A surface that mixes hydrocarbon with carboxylates poses a chemical problem: its nonpolar side chains favor burial, while the charged groups beside them are costly to strip of water. The target here, a DUF2007 domain-containing protein from an unclassified Chloroflexota bacterium, presented such a surface, made of two helical stretches and an acidic tail. Every structure and outcome below was computed, and no statement about binding rests on an experiment.

Target sequence: MARDWVVVRVAPDQLIAEMWVDLLRQEGVPALIKPSDAVSFMGTSALSCRVLVPQERLEEAEALLADQFGDDEATAP

Starting antibody Fv: VH: EVQLVESGGGLVQPGGSLRLSCAASGFTVKYNYIHWVRQAPGKGLEWVASILSFSSSTYYADSVKGRFTISADTSKNTAYLQMNSLRAEDTAVYYCAREKSPDPYRPALAYWGQGTLVTVSS VL: DIQMTQSPSSLSASVGDRVTITCRASQSIDDNLAWYQQKPGKAPKLLIYSASKLQSGVPSRFSGSRSGTDFTLTISSLQPEDFATYYCQQTYSTPWTFGEGTKVEIK

Backbone model:
């Protein structure tokens, strides 16, 4: 019965990741923060953080984050 | 619908105090920076203070440090600006504003209240 | 602190004119610049964020561009509702600072 954890979003820093996790946990969605490898986007290395949720909660988690924080930047119309 | 409504402005003597309120609806103050921006009559815009309640982070312009205190009550979804030791140069319309999103790639003040007038005069 | 030098302080133009307003940052701010429109008695309205990105609901006649520390707001064909005061703002670091404003008046 091992739960598969999947990335719901990649936060640009730990503060943003903590806000996302706070919202998800308040809504009853388990969430974890896992530091990413340093990834250069926009020409700088950042300490980005992956936010993970159980696979079965992925759609719910994405909807909660989109409602409070907007869509993921890459998919905004 | 995101709305911000300022209140608490008025006439006050130099050295006096006022507390401004910024009532927010359509979003959660806890997760969003709230900014105060002021505009003296006939003049431009000046950033005053900012708060992010989630991390208890506050920021102030040098012109108001030590005199103004920004705070929030997340249970009332409201931010406040406590203004003490008021001076004539603090006379302005005070706006509260929210950024477009907490996304670090899109910092801009997309949502503004209608403003509240503070007049500091003898 | 980062100073934003905005020019001109005012200009007169006719409906249909191309209008250009500039801001210069006193240091590099990358693309961290916003443009606002303000009409008398009203709060500012966001037009452009991240130097060149158009805010939702803003007409496409508005555009922004950057060259180094020089930023430009362009109105390709001025409309009657565009007579207002325009401000730039750097969003790179606190204290967030605004340009002095540019009043666009009817000729």
């Amino acid at each position: 019965m091992a739960r598969d954890w999947v990335v719901v979003r990649v936060a640009p820093d730990q503060l943003i990741a903590e806000m996302w996790v706070d919202l998800l946990r308040q809504e009853g969605v388990p969430a974890l923060i896992k530091p990413s490898d340093a990834v250069s986007f926009m020409g700088t290395s950042a300490l980005s953080c992956r936010v993970l949720v159980p696979q079965e909660r992925l759609e719910e988690a994405e909807a909660l984050l989109a409602d409070q924080f907007g869509d993921d930047e890459a998919t905004a119309p | 619908e995101v709305q911000l409504v300022e209140s608490g402005g008025g006439l006050v003597q130099p050295g006096g105090s006022l507390r401004l309120s910024c009532a927010a609806s359509g979003f959660t103050v806890k997760y969003n920076y709230i900014h105060w921006v002021r505009q003296a009559p006939g003049k431009g815009l000046e950033w005053v203070a900012s708060i992010l309640s989630f991390s208890s982070s506050t920021y102030y312009a040098d012109s108001v440090k030590g005199r103004f205190t920004i705070s929030a009550d997340t249970s009332k979804n409201t931010a406040y600006l406590q203004m003490n030791s008021l001076r004539a140069e603090d006379t302005a319309v005070y706006y509260c504003a929210r950024e477009k999103s907490p996304d670090p790639y899109r910092p801009a003040l997309a949502y503004w209240g209608q403003g509240t007038l503070v007049t500091v005069s003898s | 602190d980062i100073q934003m030098t905005q020019s001109p302080s005012s200009l007169s133009a006719s409906v249909g004119d191309r209008v250009t307003i500039t801001c210069r940052a006193s240091q590099s701010i990358d693309d961290n610049l916003a443009w606002y429109q303000q009409k008398p008695g009203k709060a500012p309205k966001l037009l452009i964020y991240s130097a060149s990105k158009l805010q939702s609901g803003v007409p496409s006649r508005f555009s922004g561009s950057r060259s180094g520390t020089d930023f430009t707001l362009t109105i390709s064909s001025l409309q009657p509702e565009d007579f207002a005061t325009y401000y730039c703002q750097q969003t790179y670091s606190t204290p967030w600072t605004f340009g002095e404003g540019t009043k666009v008046e009817i000729k």

Residues are numbered sequentially along each chain, not by an antibody convention. Antibody residues carry the label VH or VL, and unlabelled residues belong to the target. Each variant was compared with its parent, the best design up to that point.

The first variant changed Y to I at VH position 31, in CDR-H1, and F to G at VH position 54, in CDR-H2. VH Y31 had packed against M19, D22, L23, Q68 and F69 and hydrogen-bonded to D22 and Q26, while VH F54 had covered L15, E18, M19 and D22. The model made binding far less likely and gave no reliable pose. Removing both rings probably left the helix around M19 poorly covered, though the effects could not be separated.

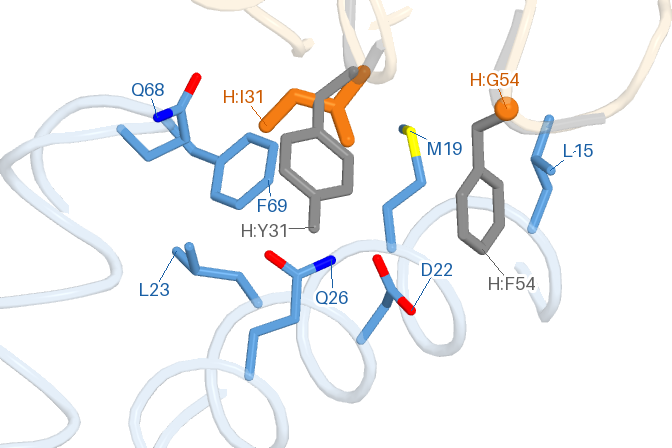
VH Y31I and F54G are laid onto the parent's pose near L15, M19, D22 and F69, with old side chains in gray, new ones in orange and target residues in blue. These views use one predicted model apiece and draw its polar contacts as dashes; a bond that most other predictions lack is treated as absent in the text.

At the same helix contacts, the next variant changed Y to S at VH position 31 and F to K at VH position 54. The pair was predicted to be very harmful, and the antibody could not be placed with confidence. Serine offers a hydroxyl and lysine a charge suited to E18 or D22, but neither has a ring's broad packing surface.

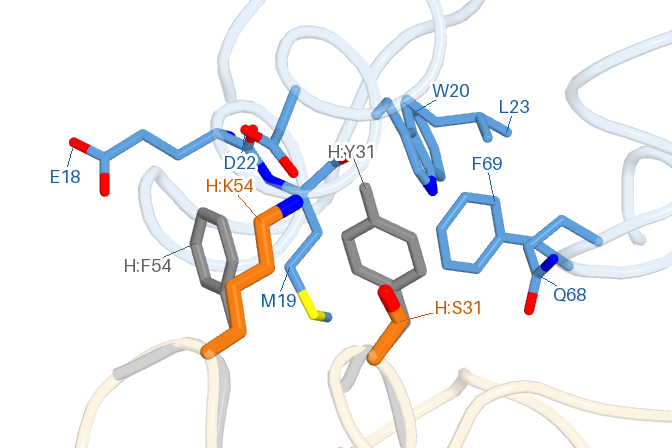
VH Y31S and F54K are laid onto the parent's pose near E18, M19, D22 and F69.

Next came T to R at VH position 28 and Y to R at VH position 111, in CDR-H3. The threonine had hydrogen-bonded to Q68, and the tyrosine had made no lasting contact. The modelled interface improved, and this variant became the parent. In a shifted pose, VH R28 formed a salt bridge with E27, hydrogen-bonded to Q26 and packed against L23 and Q68, whereas VH R111 only grazed A74. VH K100 now reached D71 and D72, and VH S101 bonded to the F69 backbone, although VH P102 left F69. Added positive charge plausibly suited the acidic surface, but neither arginine was tested alone.

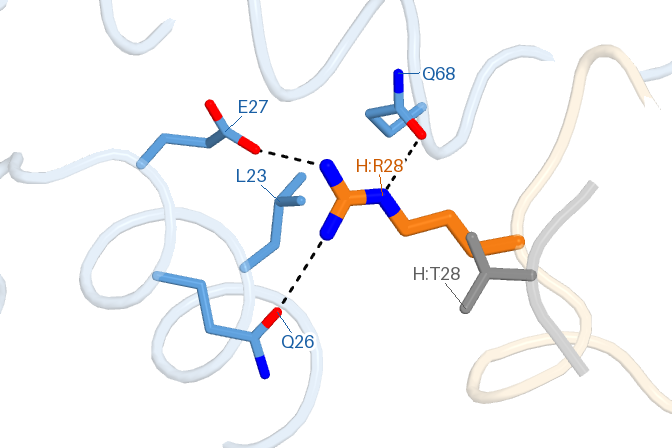
VH T28R is shown with L23, Q26, E27 and Q68.

The substitution of D to E at VH position 103 lengthened a CDR-H3 side chain that lay against P12 and W20. It was predicted to be harmless but no real help, so the parent was kept. The glutamate touched only P12, and VH K100 and VH S101 lost contacts around F69 and D71. The contacts do not explain why those losses cost so little.

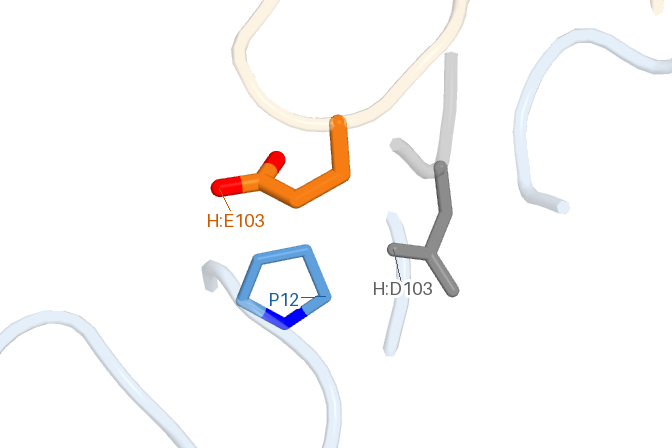
VH D103E is shown beside P12, with the parent laid onto the variant's pose.

In CDR-H2, L to Y at VH position 52 was combined with F to L at VH position 54. The former residue had just brushed L15, and the latter had spanned L15, E18, M19 and D22. These substitutions were expected to hurt badly, and no dependable pose emerged. A new ring at position 52 apparently could not replace the one at 54, or was itself too bulky.

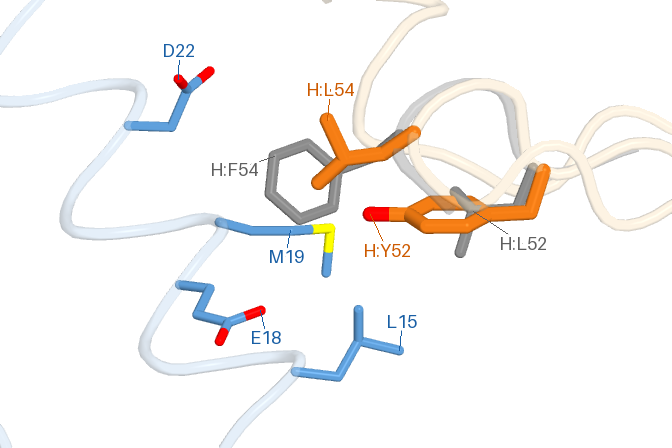
VH L52Y and F54L are laid onto the parent's pose near L15, E18, M19 and D22.

A single substitution, Y to F at VH position 31, removed just a hydroxyl. In this parent, the tyrosine packed against M19, D22, L23 and F69 and hydrogen-bonded to D22 and the L23 backbone. The modelled interface deteriorated sharply, leaving no trustworthy pose. Because the ring remained, the result suggested that packing alone was insufficient and that the hydroxyl's hydrogen bonding helped fix the antibody on the helix.

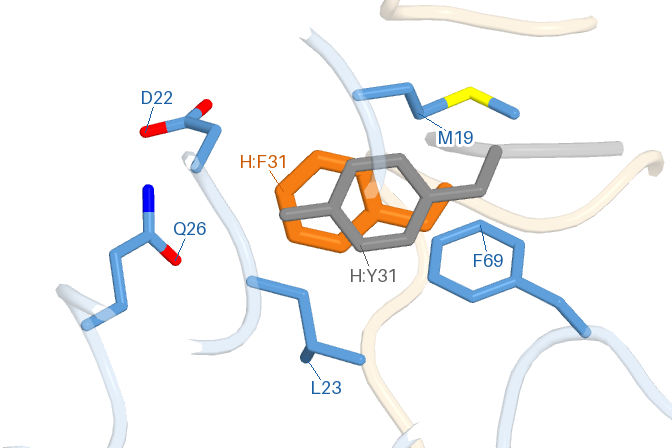
VH Y31F is shown with M19, D22, L23, Q26 and F69.

Another variant changed Y to M at VH position 31 and F to I at VH position 54, replacing both rings that flanked M19 and D22. It was much less likely to bind, by the model, and had no well-defined placement. Both replacements are hydrophobic, so shape and hydrogen bonding probably mattered beyond nonpolar character.

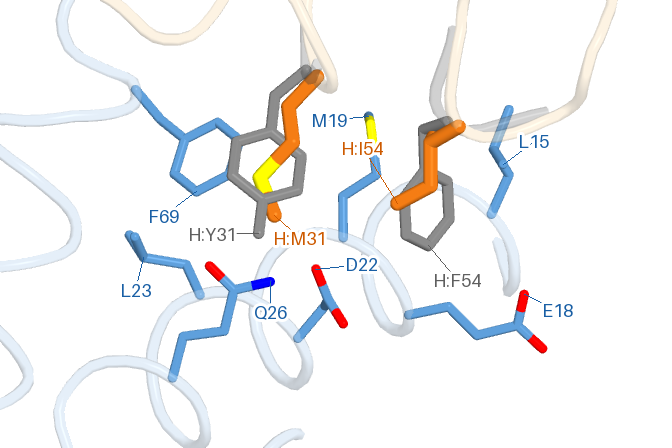
VH Y31M and F54I are laid onto the parent's pose near L15, M19, D22 and L23.

The substitution of Y to F at VH position 31 was then paired with A to Y at VH position 110. The tyrosine had bonded to D22 and L23, while the alanine had no regular partner. The prediction was again one of severe harm, without a reliable pose. Loss of the hydroxyl could account for this, and the added CDR-H3 tyrosine brought no rescue.

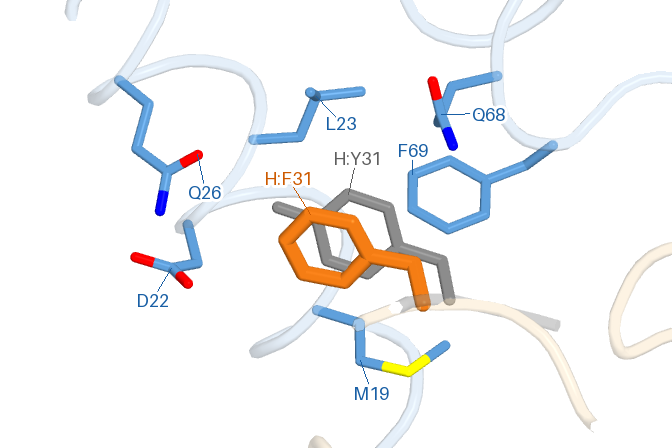
VH Y31F is shown among M19, D22, L23, Q68 and F69.

The following variant changed N to H at VH position 32, where the asparagine had made no persistent contact. This was predicted to be helpful and was carried forward. The histidine hydrogen-bonded to both the side chain and the backbone of Q68. The pose shifted, and CDR-H3 gave up contacts with D71 and I16. The larger imidazole, able to donate and accept hydrogen bonds, probably reached polar groups that asparagine had not held.

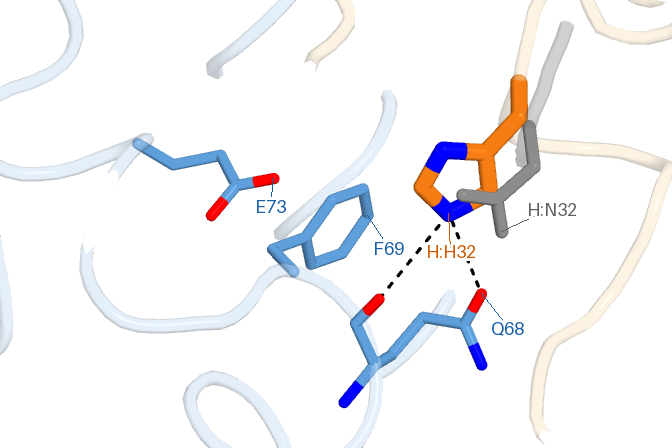
VH N32H is shown with Q68, F69 and E73.

On that parent, F to R at VH position 27 was made together with P to I at VH position 102. The phenylalanine had scarcely touched Q68, and the proline had rested on M19 and F69. Binding became more likely, by the model, and both substitutions were retained. VH R27 formed a salt bridge with D72, packed against Q68 and hydrogen-bonded to the backbones of D67 and G70, while VH I102 lay against D71.

The pose moved again, allowing salt bridges from VH R98 to D72 and from VH K100 to D71, and a bond from the VH G26 backbone to Q68. VH Y31 lost its packing on Q68, and VH H32 its bond to that side chain. Arginine's several hydrogen-bond donors seem well matched to a helix end leading into an acidic tail, although replacing proline may also have reshaped CDR-H3.

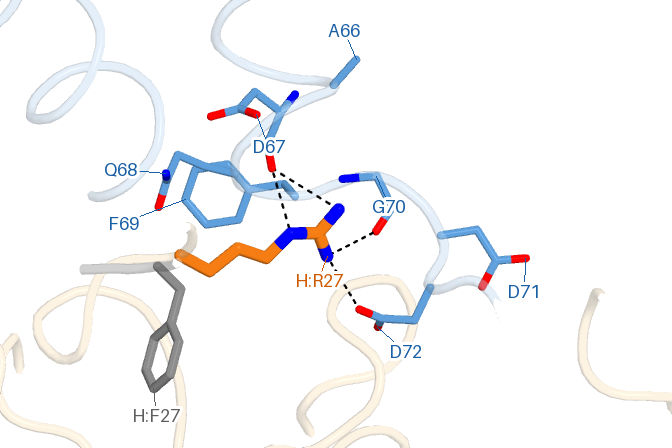
VH F27R is shown with D67, Q68, G70, D71 and D72.

The substitution of F to K at VH position 54 was next made alone, at the ring covering L15, E18, M19 and D22. It was expected to hurt greatly. Lysine still packed against M19 and D22, but lost L15 and E18 and formed no salt bridge. Despite the neighboring acids, this patch appeared to need a broad nonpolar face more than a positive charge.

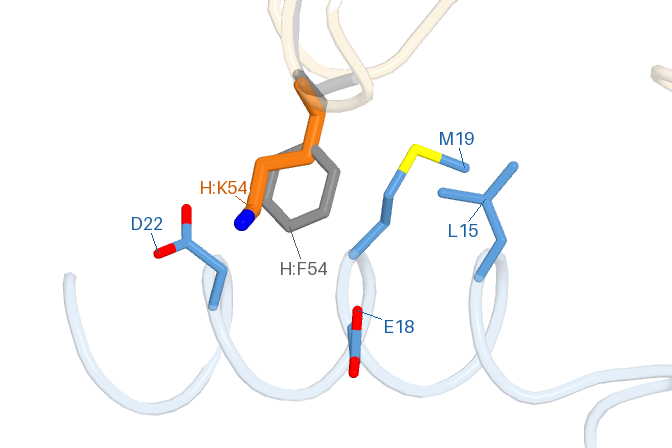
VH F54K is shown with L15, E18, M19 and D22.

Y to N at VH position 31 was accompanied by S to F at VH position 101. The tyrosine had bonded to D22 and L23, and both residues had packed against F69. The modelled interface deteriorated so far that no pose was credible. Asparagine can hydrogen-bond, but probably lacked tyrosine's reach and surface; any effect of the new phenylalanine remained unknown.

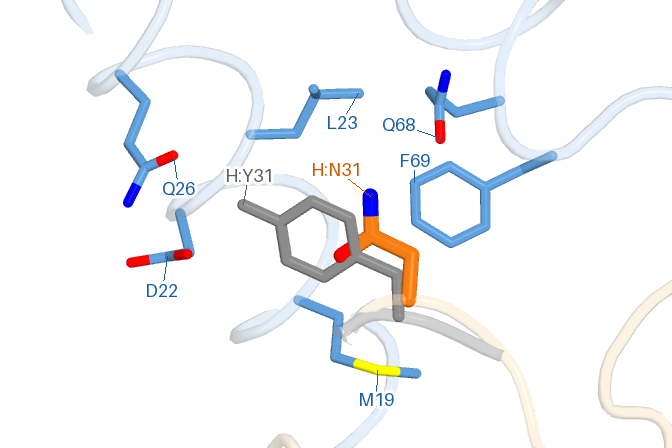
VH Y31N is laid onto the parent's pose near M19, D22, L23 and F69.

A variant spanning both chains changed F to N at VH position 54 and S to L at VL position 56, in CDR-L2. The phenylalanine had covered the patch from L15 to D22; the serine had touched E73 and shared a backbone hydrogen bond with A74. The model judged binding far less likely. VL L56 preserved those contacts and added D72, but VH N54 touched only M19, and VH R28 lost its salt bridge to E27 and its packing on Q68. The missing ring was the likelier cause.

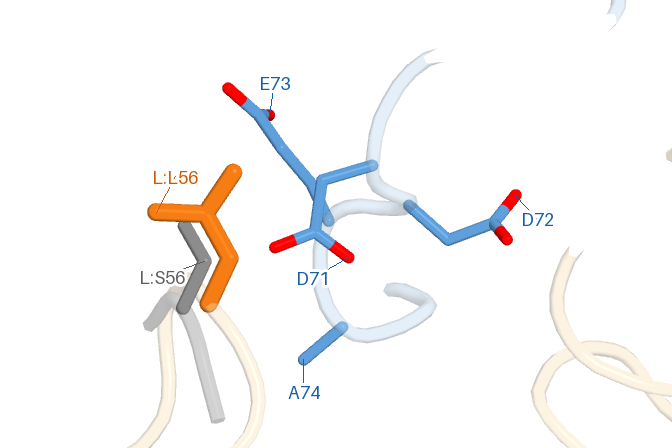
VL S56L is shown with D71, D72, E73 and A74.

F to I at VH position 54 was then joined by K to H at VH position 100, altering the ring on the helix and the salt-bridge partner of D71. Together they were predicted to be strongly harmful. Isoleucine kept only M19 and D22, and histidine merely skimmed D72, although VH Y105 gained contact with P12. Both reduced coverage and the loss of a dependable positive charge may have contributed.

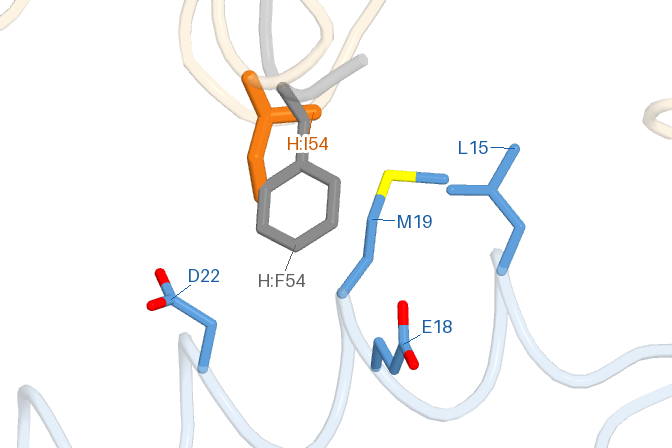
VH F54I is shown with L15, E18, M19 and D22.

Another pairing was R to T at VH position 28 with Y to N at VH position 105. The arginine had bridged to E27 and packed against Q68; the tyrosine had packed against D13 and I16 and hydrogen-bonded to D13. The modelled interface deteriorated, though not drastically. Threonine retained only a backbone hydrogen bond to Q68, and asparagine had no stable partner. At the tail, the salt bridges of VH R27 and VH K100 gave way to other contacts with D72. Both shorter side chains probably fell short of their partners.

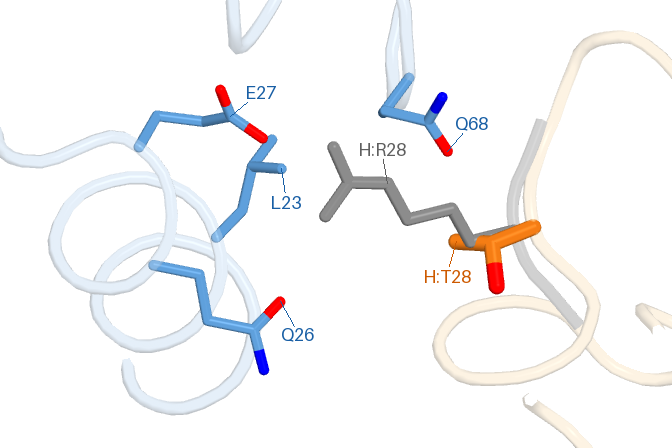
VH R28T is shown with L23, Q26, E27 and Q68.

Within CDR-H1, R to N at VH position 28 and Y to I at VH position 31 replaced the partner of E27 and the ring bonded to D22 and L23. This combination was expected to hurt severely and yielded no convincing pose. Earlier results at position 31 suggested that losing tyrosine was enough, obscuring the asparagine's role.

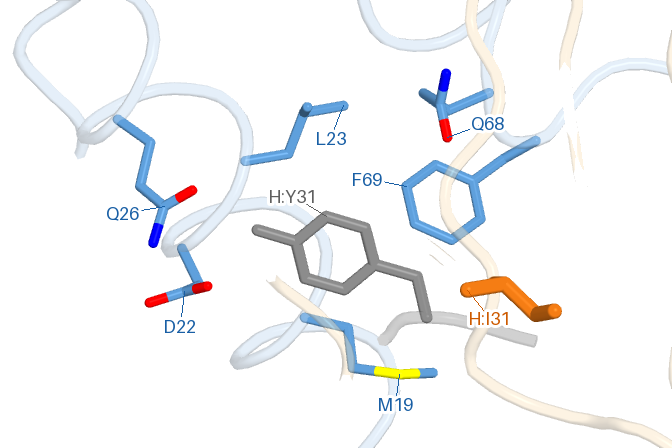
VH Y31I is laid onto the parent's pose near M19, D22, L23 and F69.

R to H at VH position 27 was combined with Q to W at VL position 55. The arginine had engaged D67, Q68, G70 and D72, while the glutamine had bonded to the D72 backbone and packed against A74. Binding was far less likely, by the model. Histidine made only slight contact with Q68, and tryptophan made none that lasted. VH G26, VH K100 and VH A110 also lost contacts with Q68, D71 and D72, respectively. Shorter, mostly neutral histidine and bulky tryptophan could each have disrupted the polar network around the tail.

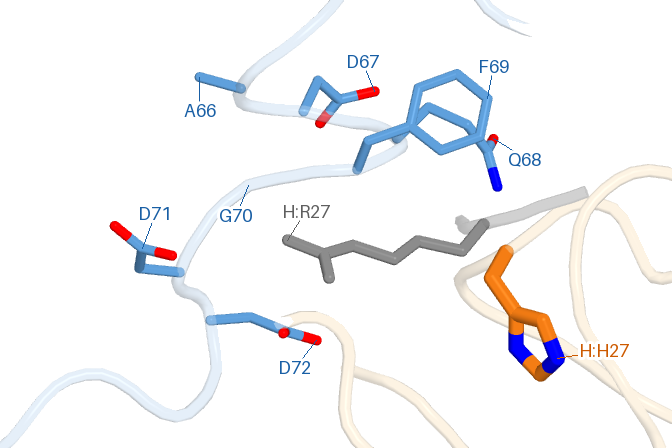
VH R27H is shown with D67, Q68, G70, D71 and D72.

K to S at VH position 30 and Y to L at VH position 31 replaced a salt bridge and a hydrogen-bonding ring, both directed at D22. The predicted harm was large, and the model found no secure pose. Neither replacement could readily satisfy the carboxylate, but the lysine's own importance could not be separated from the tyrosine's.

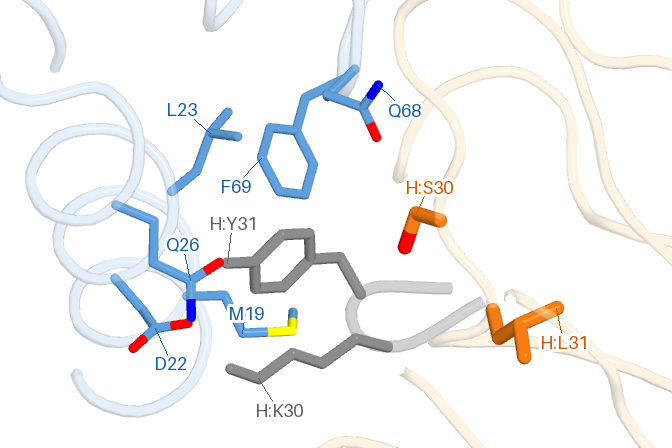
VH K30S and Y31L are laid onto the parent's pose near M19, D22, L23 and F69.

The best design was therefore the tenth variant, which carried F to R at position 27, T to R at 28, N to H at 32, P to I at 102 and Y to R at 111, all in VH. By the model it was far more likely to bind than the starting antibody, although confidence in its interface was only moderate.

Final design: VH: EVQLVESGGGLVQPGGSLRLSCAASGRRVKYHYIHWVRQAPGKGLEWVASILSFSSSTYYADSVKGRFTISADTSKNTAYLQMNSLRAEDTAVYYCAREKSIDPYRPALARWGQGTLVTVSS VL: DIQMTQSPSSLSASVGDRVTITCRASQSIDDNLAWYQQKPGKAPKLLIYSASKLQSGVPSRFSGSRSGTDFTLTISSLQPEDFATYYCQQTYSTPWTFGEGTKVEIK

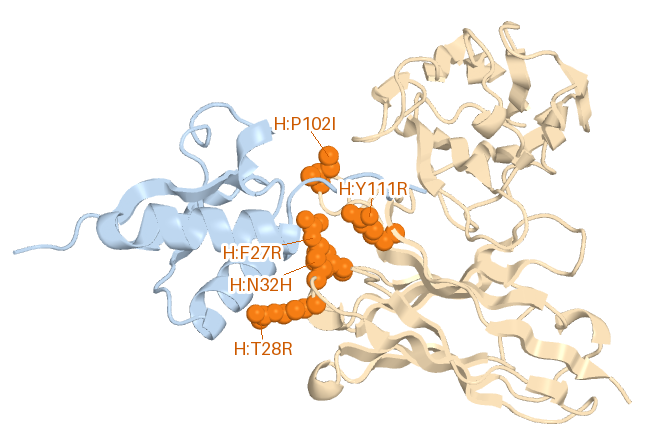
The final complex is shown with the target in pale blue, the antibody in pale orange and side chains that differ from the start as orange spheres.

For this target, the predictions favored aromatic packing on the helix around M19, with positive charge reaching the acids beyond it. VH position 31 called for tyrosine, with both its ring and its hydroxyl, and VH position 54 for phenylalanine across L15, E18, M19 and D22. Histidine at VH position 32 suited the Q68 backbone and F69. On less direct evidence, long basic side chains were favored at VH 28 for E27, VH 30 for D22, VH 100 for D71, and VH 27, 98 and 111 for D72. VH Y105 covered D13 and I16, while VH I102, VL Q55 and VL S56 lined the tail. The predictions argued against shortening the basic side chains and, most consistently, against replacing VH Y31 or VH F54, even with another hydrophobic residue.